# Side-chain swaps in a minibinder against a Nannocystis receiver domain

The target is a response regulator receiver domain-containing protein from Nannocystis.

Target sequence: MPTILIIEDQSEIRGITAVLLRREGYIVEEARSGEEALTFLRHSDRDPCLILVDLMMPVLGDWDVVDALRDEDRILALPVVVLSAAHPKVAPPGIAAFVRKPIDFDLLLGLVRRYCGPGAGG

Starting binder: PPSAAAVRRLKRRLQLQFGPDRVRQRASPDAPPAPGYRAEIEVAPGHRIRVIVDERGRVVRLEVIQ

The predicted pose of the binder on its target:
């Protein structure tokens, strides 16, 4: 089954997104931070087909998470999509896309299918 | 009440995530006899969740409907 890694600090948003994507036939791993995501990736037997980064920025920039992900050669090759409420002025290189929120869930699912193919049972 | 306010805050956050025109709180006249406040939120057409909130306003369960 294709695996998606979600990095989202808001627990309810993370949980809702995860349960909806799981219903569509994906394995979903959840992380609250870049550090949790790196821990998962280092201990996982399988690479996710997509990493979704959706972090609020009251104190630190999203780029600290992206930079931490890029410090691993294996992880650098994985597609990373950043969802952001704001349009970034400067984005780090090596991400697959920036998507401005709001994004309709059907459009998000289309993006997921682009990187991951259909969910299991599809 | 704290439970209803919590659901309204969650709905607003979901609207910022998935779109204000797509996210709707559904009326649910069939509250189960279980403790807690229950609400249904449609995140997009065909994508509904049930939210269960305790009396302190904490979300304690999320369920996919359909």
């Amino acid at each position: 089954m294709p695996t998606i890694l979600i990095i989202e600090d808001q627990s309810e948003i993370r949980g809702i997104t995860a349960v909806l994507l799981r219903r569509e036939g994906y394995i979903v791993e959840e992380a609250r931070s870049g550090e949790e995501a790196l821990t998962f990736l280092r201990h996982s037997d399988r690479d996710p087909c997509l990493i979704l980064v959706d972090l609020m920025m009251p104190v630190l920039g999203d780029w600290d998470v992206v930079d931490a992900l890029r410090d691993e050669d294996r992880i650098l090759a994985l597609p990373v999509v950043v969802l952001s409420a704001a349009h970034p002025k400067v984005a780090p290189p090596g991400i697959a896309a920036f998507v401005r929120k709001p994004i309709d869930f059907d459009l998000l699912l289309g993006l997921v299918r682009r990187y991951c193919g259909p969910g299991a049972g599809g | 009440p704290p439970s209803a306010a919590a659901v309204r805050r969650l709905k607003r956050r979901l609207q910022l995530q998935f779109g204000p025109d797509r996210v709707r709180q559904r009326a649910s006249p069939d509250a189960p006899p279980a403790p807690g406040y229950r609400a249904e939120i449609e995140v997009a057409p065909g994508h509904r969740i049930r939210v269960i909130v305790d009396e302190r306003g904490r979300v304690v369960r999320l369920e996919v409907i359909q």

Every structure and binding effect described here is computed, not measured.

1. The first variant makes two loop swaps in the binder, P45K and G57D. Pro45 only grazes target Asp106, and Gly57 has no steady partner. Built into the starting design, the pair loosens predicted binding. Neither new side chain engages the target, and binder His47 comes off target Phe105, so packing seems to be lost without compensation.

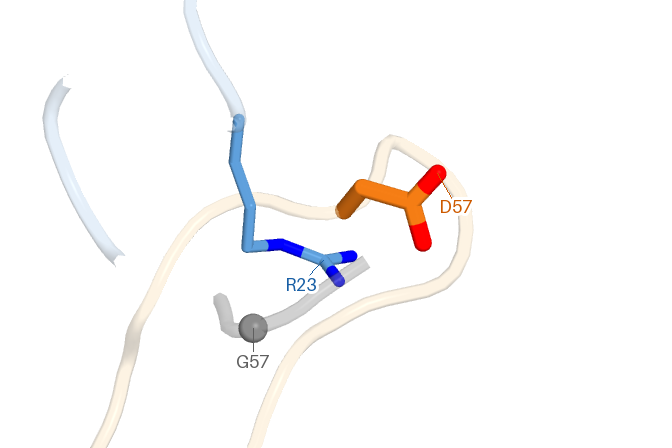
G57D near target Arg23, with the old binder overlaid on the new pose, the old residue gray, the new orange and the target blue. Throughout, dashed lines are the polar contacts of just the one model drawn; a bond that most other predictions lack is treated as absent in the text.

2. R8E and Q15R both fall in the binder's helix, where Arg8 has no stable contact and Gln15 brushes target Pro102. Predicted binding worsens sharply. The new residues engage no more than the old, while binder Phe18 moves from target Phe105 to Ile16. The contacts at the swapped positions do not explain so large a loss.

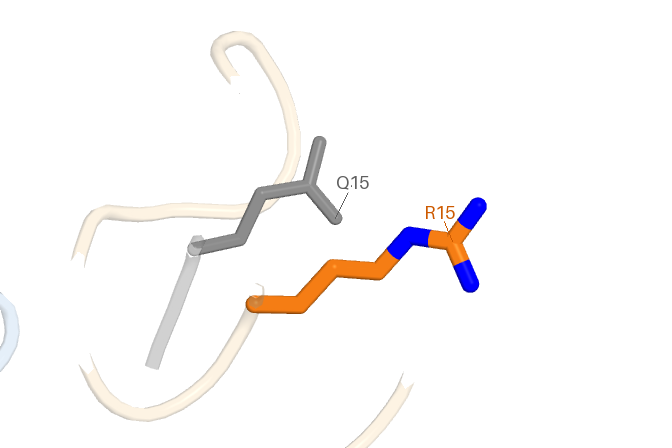
Q15R, with no target residue close enough to draw.

3. F18L and R22K alter binder Phe18, which rests against target Phe105, and the loop residue Arg22, which pairs with target Asp104 and Asp106. Modelled engagement is greatly reduced, and no reliable pose emerges. Losing the aromatic ring or the guanidinium group could be responsible; this variant cannot separate them.

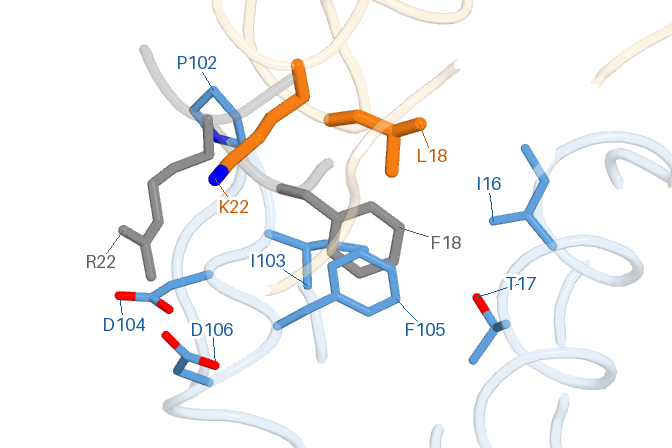
F18L and R22K, with target residues including Ile16, Asp104, Phe105 and Asp106.

4. Q15R, A44V and P45K replace binder residues that skim target Pro102, Asp104 and Phe105, and Asp106, respectively. Computed binding is worse than that of the running best. Val44 reaches target Phe105, but binder Leu10, Arg13 and Leu14 lose packing on target Ile13 or Ile16, which may outweigh the gain.

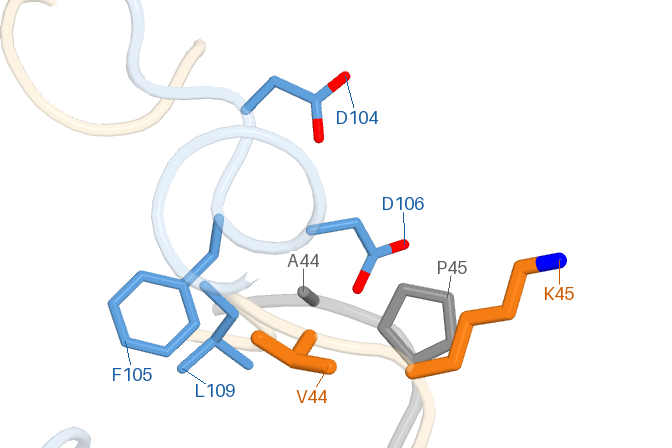
A44V and P45K beside target Asp104, Phe105, Asp106 and Leu109.

5. V43R, P45K and H47F span the turn between the binder's second and third strands. Val43 lies against target Leu20, Pro45 grazes target Asp106, and His47 touches target Phe105 and hydrogen-bonds to Asp106. The verdict is improved predicted binding, and this becomes the running best. The binder settles differently: Lys45 now lies along target Ser11, Glu12 and Gly15 and forms a salt bridge with Glu30, Phe47 meets target Glu12, and Arg43 merely brushes target Val19. P45K found no partner in variants 1 and 4, so its contacts probably depend on this new pose.

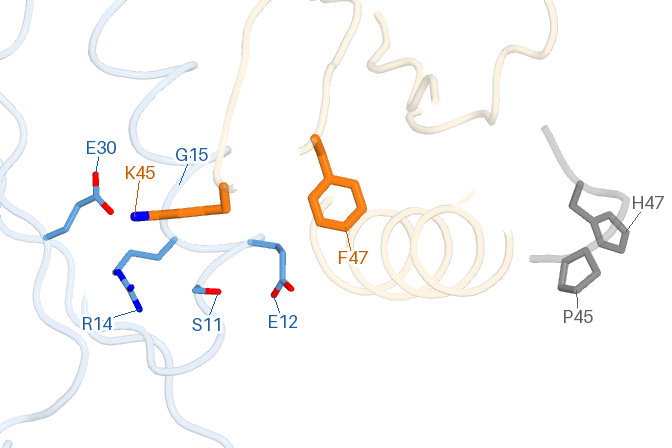
P45K and H47F near target Ser11, Glu12, Arg14, Gly15 and Glu30, with the old binder overlaid on the new pose.

6. I41L changes a binder strand residue with no steady contact, while K45P takes the lysine away from the patch around target Glu12. With both made, the modelled interaction is badly undermined. Leu41 reaches target Gly15 and Ile16, but Pro45 holds nothing, the pose shifts, and binder Leu10 and Leu14 lose hydrophobic contacts. The lysine may help set the binder's orientation.

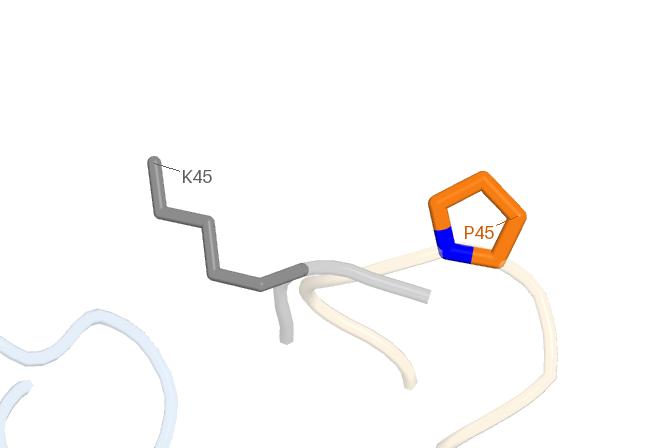
K45P, with the old binder overlaid on the new pose and no target residue in range.

7. F47R and V59M replace binder Phe47, against target Glu12, and Val59, nestled among target Leu20, Arg23 and Phe105. Engineered into the running best, they greatly loosen predicted binding. The pose is too uncertain to read contacts from. Arginine might seem suited to a neighboring glutamate, but either losing the ring or fitting a long methionine into valine's place could disrupt packing.

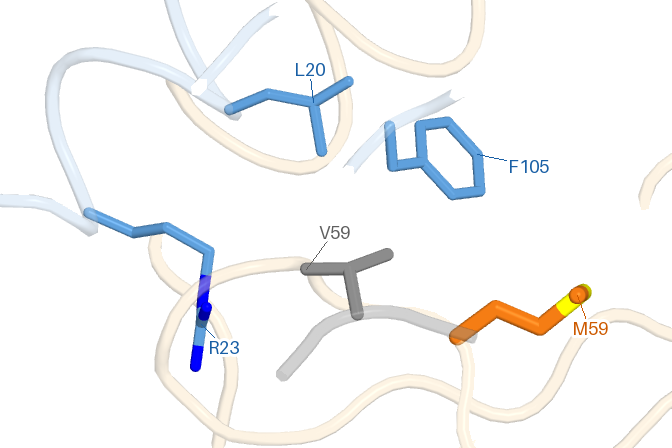
V59M overlaid on the earlier pose, with target Leu20, Arg23 and Phe105.

8. A44S, V53E and L62W all sit in the binder's sheet. Ala44 touches target Gly15 and Ile16, Val53 skims target Arg23, and Leu62 covers target Leu20 and Phe105. Computed binding worsens markedly, although Glu53 gains a salt bridge to target Arg23 and Trp62 keeps the leucine's partners. Ser44 makes only glancing contact, so its polarity or the tryptophan's bulk may be the cost.

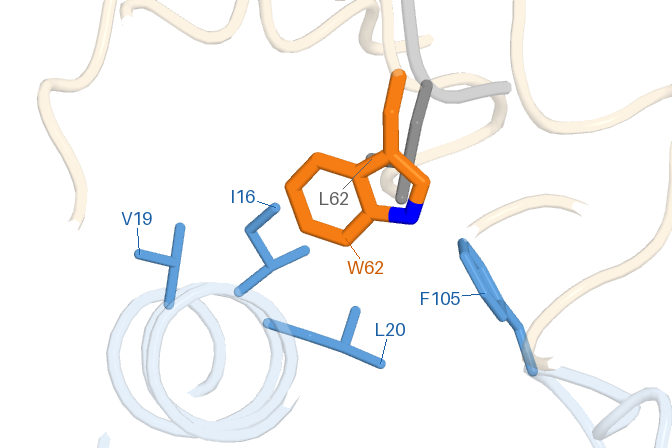
L62W among target Ile16, Val19, Leu20 and Phe105.

9. F18E and G57D change binder Phe18, now against target Leu20 and Phe105, and Gly57, whose backbone hydrogen-bonds to target Arg23. Predicted engagement falls far below that of the running best, with no dependable pose. The likelier cause is Glu18, since burying a carboxylate against hydrophobic side chains is expensive.

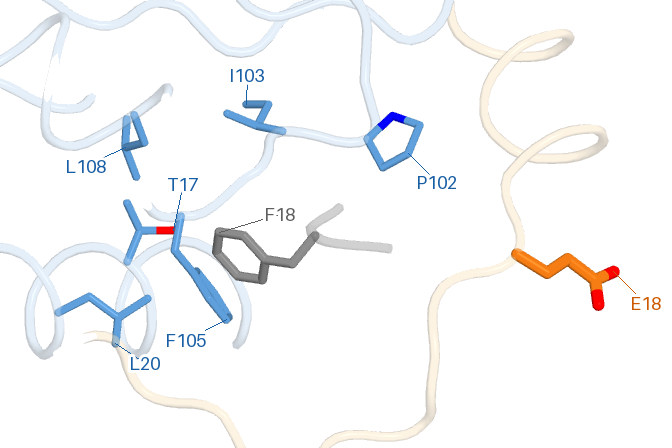
F18E overlaid on the earlier pose, with target residues including Leu20, Ile103, Phe105 and Leu108.

10. K45P is paired here with V59I. Binder Lys45 lies by target Ser11, Glu12 and Gly15, and Val59 by target Leu20, Arg23 and Phe105. Modelled binding is far worse than that of the running best. Ile59 keeps target Leu20 and Phe105, but Pro45 disengages and the pose shifts. The binder's helix loses packing as in variant 6, which points toward the shared proline.

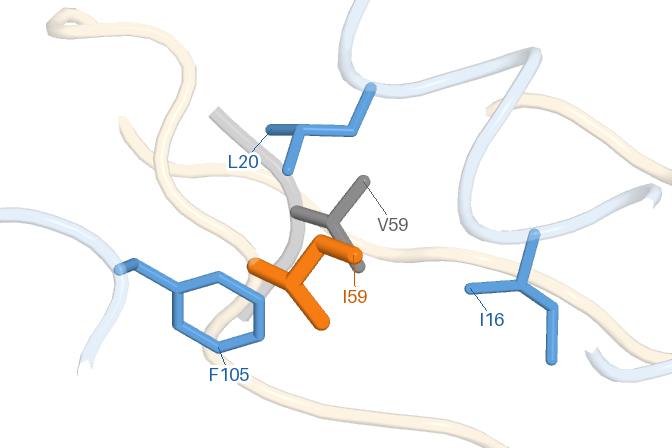
V59I near target Ile16, Leu20 and Phe105, with the old binder overlaid on the new pose.

11. L16E and F47H replace binder Leu16, at the fringe of target Lys101 and Pro102, and Phe47, on target Glu12. The verdict is much reduced predicted binding. Glu16 forms no salt bridge with that lysine, His47 scarcely reaches target Glu12, and the binder shifts. Together with variant 7, this hints that position 47 prefers a nonpolar ring, though neither variant isolates it.

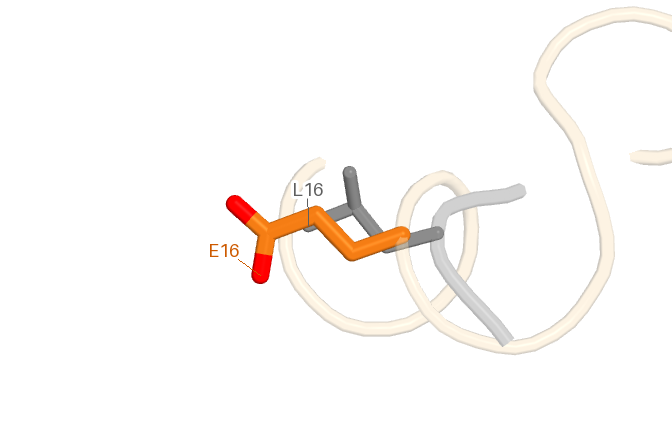
L16E, with no target residue near enough to show.

12. Q15L and K45Y change binder Gln15, which brushes target Pro102, and Lys45, which pairs with target Glu30 but sits near the like charge of Arg14. Once they are made, the computed interaction is severely weakened. Leu15 stays peripheral, and Tyr45 hydrogen-bonds to target Arg14 and Glu30. However, binder Phe18, Val59 and Leu62 all leave target Phe105, a loss the new polar contacts probably cannot repay.

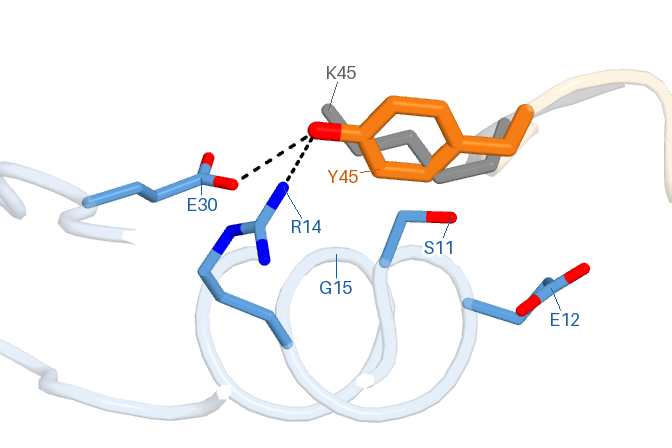
K45Y beside target Ser11, Glu12, Arg14, Gly15 and Glu30.

13. L16D and R22K alter binder Leu16, lightly touching target Lys101 and Pro102, and Arg22, which pairs with target Asp104 and leans on Phe105. Introduced into the running best, they loosen predicted binding drastically. Asp16 gains nothing, Lys22 lets go, and the pose moves. Aspartate is a poor helix former and may unsettle this segment, though the lysine could contribute.

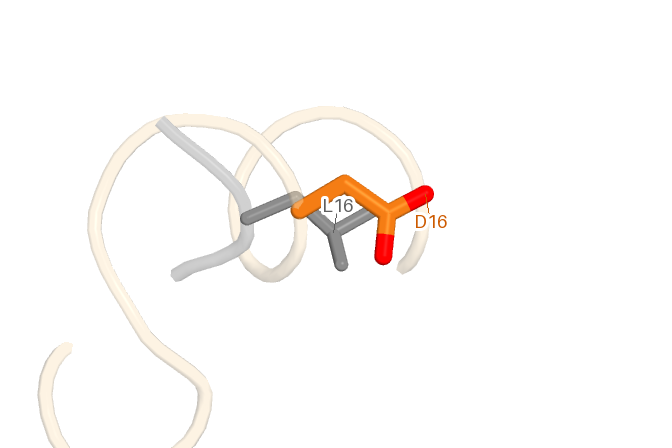
L16D, with no target residue within drawing range.

14. E42K, R43L and K45E rework the charges on the binder's second strand and the following loop. Glu42 rests on target Val19, Arg43 grazes it, and Lys45 lies against target Glu12. Modelled binding worsens. Leu43 gains packing on target Glu12 and Ile16, but Lys42 has no partner, and binder Glu40 loses its salt bridge to target Arg23. Glu45 hydrogen-bonds to target Ser11 while sitting near Glu12, where repulsion is plausible.

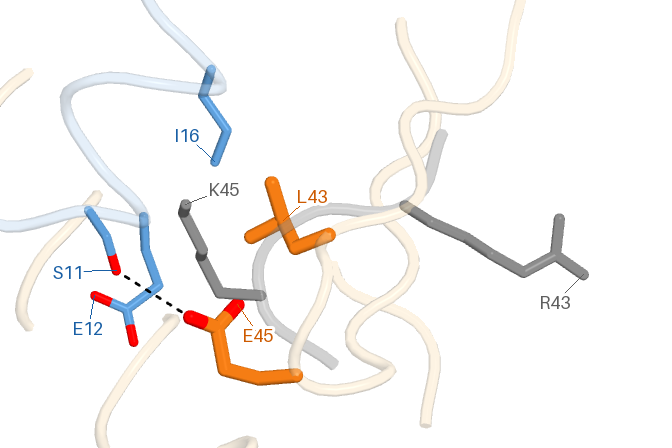
K45E and R43L near target Ser11, Glu12 and Ile16, with the old binder overlaid on the new pose.

15. F18K and E42L replace binder Phe18, on target Leu20 and Phe105, and Glu42, on target Val19. Computed engagement is greatly reduced, and the binder cannot be placed with confidence. Leucine, glutamate and lysine at position 18 have each given this result. Each came with another swap, but the pattern suggests that the aromatic ring matters.

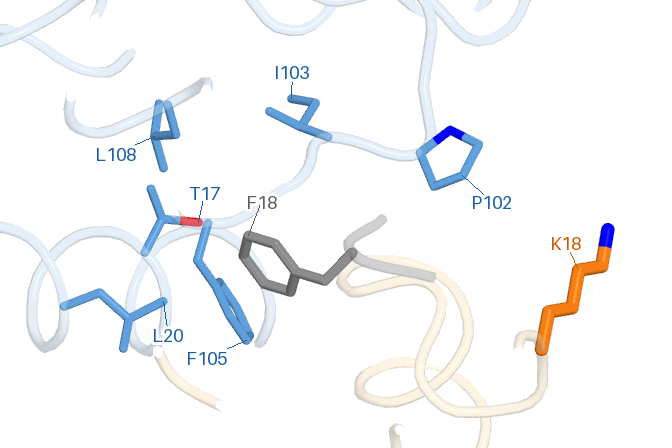
F18K overlaid on the earlier pose, with target residues including Leu20, Ile103, Phe105 and Leu108.

16. V51I and G57D change binder Val51, a third-strand residue just reaching target Leu20 and Arg23, and Gly57, whose backbone bonds to that arginine. Predicted binding is better than that of the running best, and both swaps carry forward. The larger Ile51 sits against target Leu20, while Asp57 keeps the backbone bond and adds a salt bridge to target Arg23, which it lacked in variant 1, before the pose changed. Either could explain the gain. Binder Lys45 loses its bridge to target Glu30, so that pairing appears dispensable.

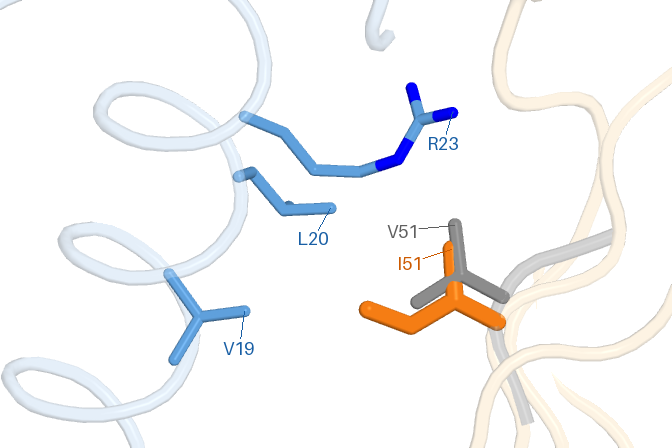
V51I beside target Val19, Leu20 and Arg23.

17. A44V and V59I enlarge binder Ala44, on target Ile16, and Val59, among target Leu20, Arg23 and Phe105. The verdict is improved computed binding, making this the running best. Val44 covers target Gly15 as well as Ile16, and Ile59 keeps the valine's partners. Slightly larger branched side chains probably fit more snugly here. Both swaps appeared in losing variants, but with other companions and in other poses.

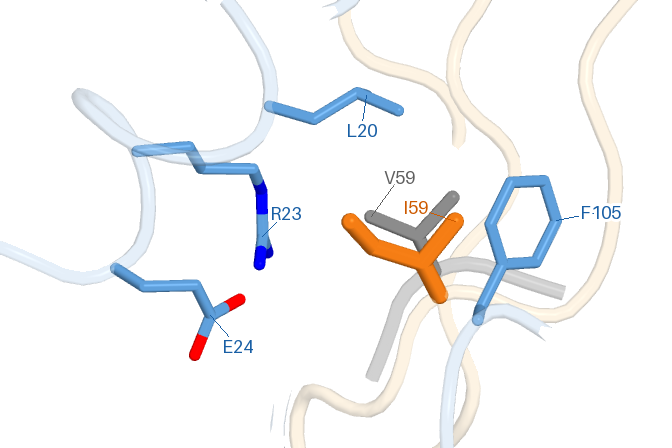
V59I among target Leu20, Arg23, Glu24 and Phe105.

18. R13P and L62F replace binder Arg13, which hydrogen-bonds to target Gln10, and Leu62, on target Leu20 and Phe105. With these in place, the predicted interaction is strongly undermined. Pro13 loses the hydrogen bond, Phe62 trades target Phe105 for Ile16, and binder Phe18 and Arg22 also leave target Phe105. Proline likely distorts the helix, and the new ring may crowd its neighbors.

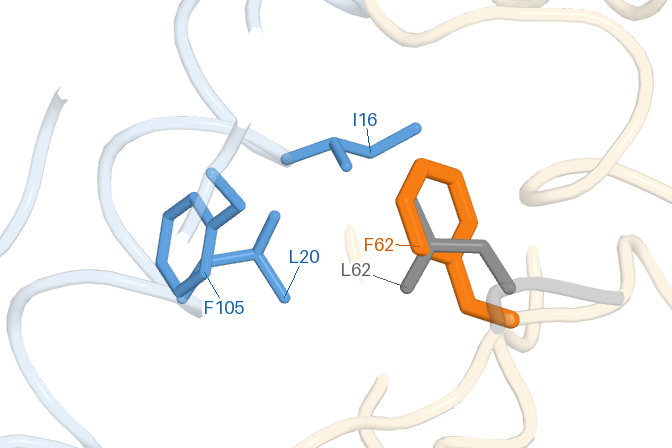
L62F beside target Ile16, Leu20 and Phe105.

19. R22K and I59V change binder Arg22, on target Asp104 and Phe105, and Ile59, on target Leu20, Arg23 and Phe105. Engineered into the running best, they roughly preserve predicted binding and are not carried forward. Lys22 touches the same residues without the salt bridge, and Val59 keeps the isoleucine's partners. Unless the effects cancel, both swaps are tolerated, which suggests that R22K's companions mattered more in variants 3 and 13.

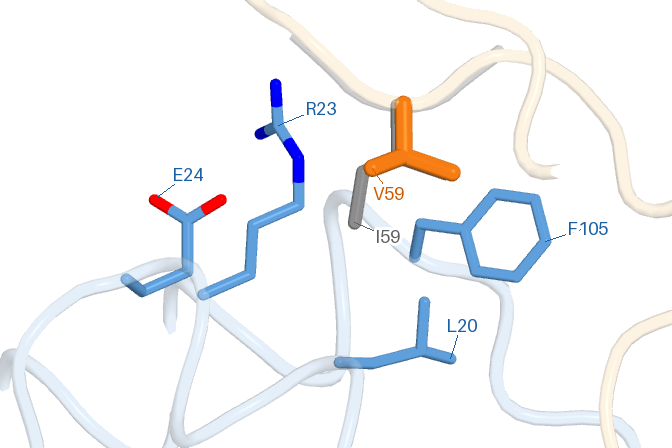
I59V among target Leu20, Arg23, Glu24 and Phe105.

The overall best is variant 17, which carries V43R, A44V, P45K, H47F, V51I, G57D and V59I. Its interface is confidently modelled, and its predicted binding is far better than that of the starting design.

Final binder: PPSAAAVRRLKRRLQLQFGPDRVRQRASPDAPPAPGYRAEIERVKGFRIRIIVDERDRIVRLEVIQ

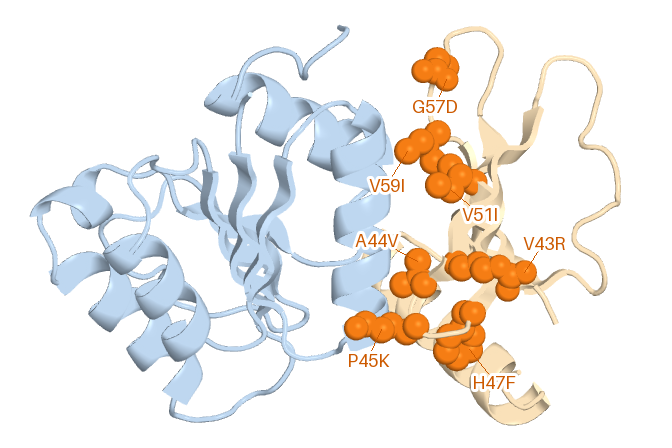
The final complex, with the target pale blue, the binder pale orange and the side chains that differ from the start as orange spheres.

The predictions favor a binder that covers the target's hydrophobic Ile13, Ile16, Leu20 and Phe105. The binder's helix supplies Leu10, Leu14 and the aromatic Phe18, while its sheet and an adjoining loop supply medium-sized aliphatic side chains at 44, 49, 51, 59 and 62. Either valine or isoleucine seems to serve at 59.

Around that core, the favored design has binder Gln17 hydrogen-bonding to target Asp54, Lys101 and the Ile103 backbone, although no swap tests it. Acidic residues at binder positions 40 and 57 meet target Arg23, a basic residue at 22 meets target Asp104, and binder Lys45 and Phe47 lie against target Glu12.

The predictions disfavor variants that replace binder Phe18 or carry proline at 13 or 45, acids at 16, polar residues at 47 or large rings at 62. These are inferences from combined swaps. Across the variants, a new salt bridge or hydrogen bond seldom appears to pay when hydrophobic packing is lost along with it.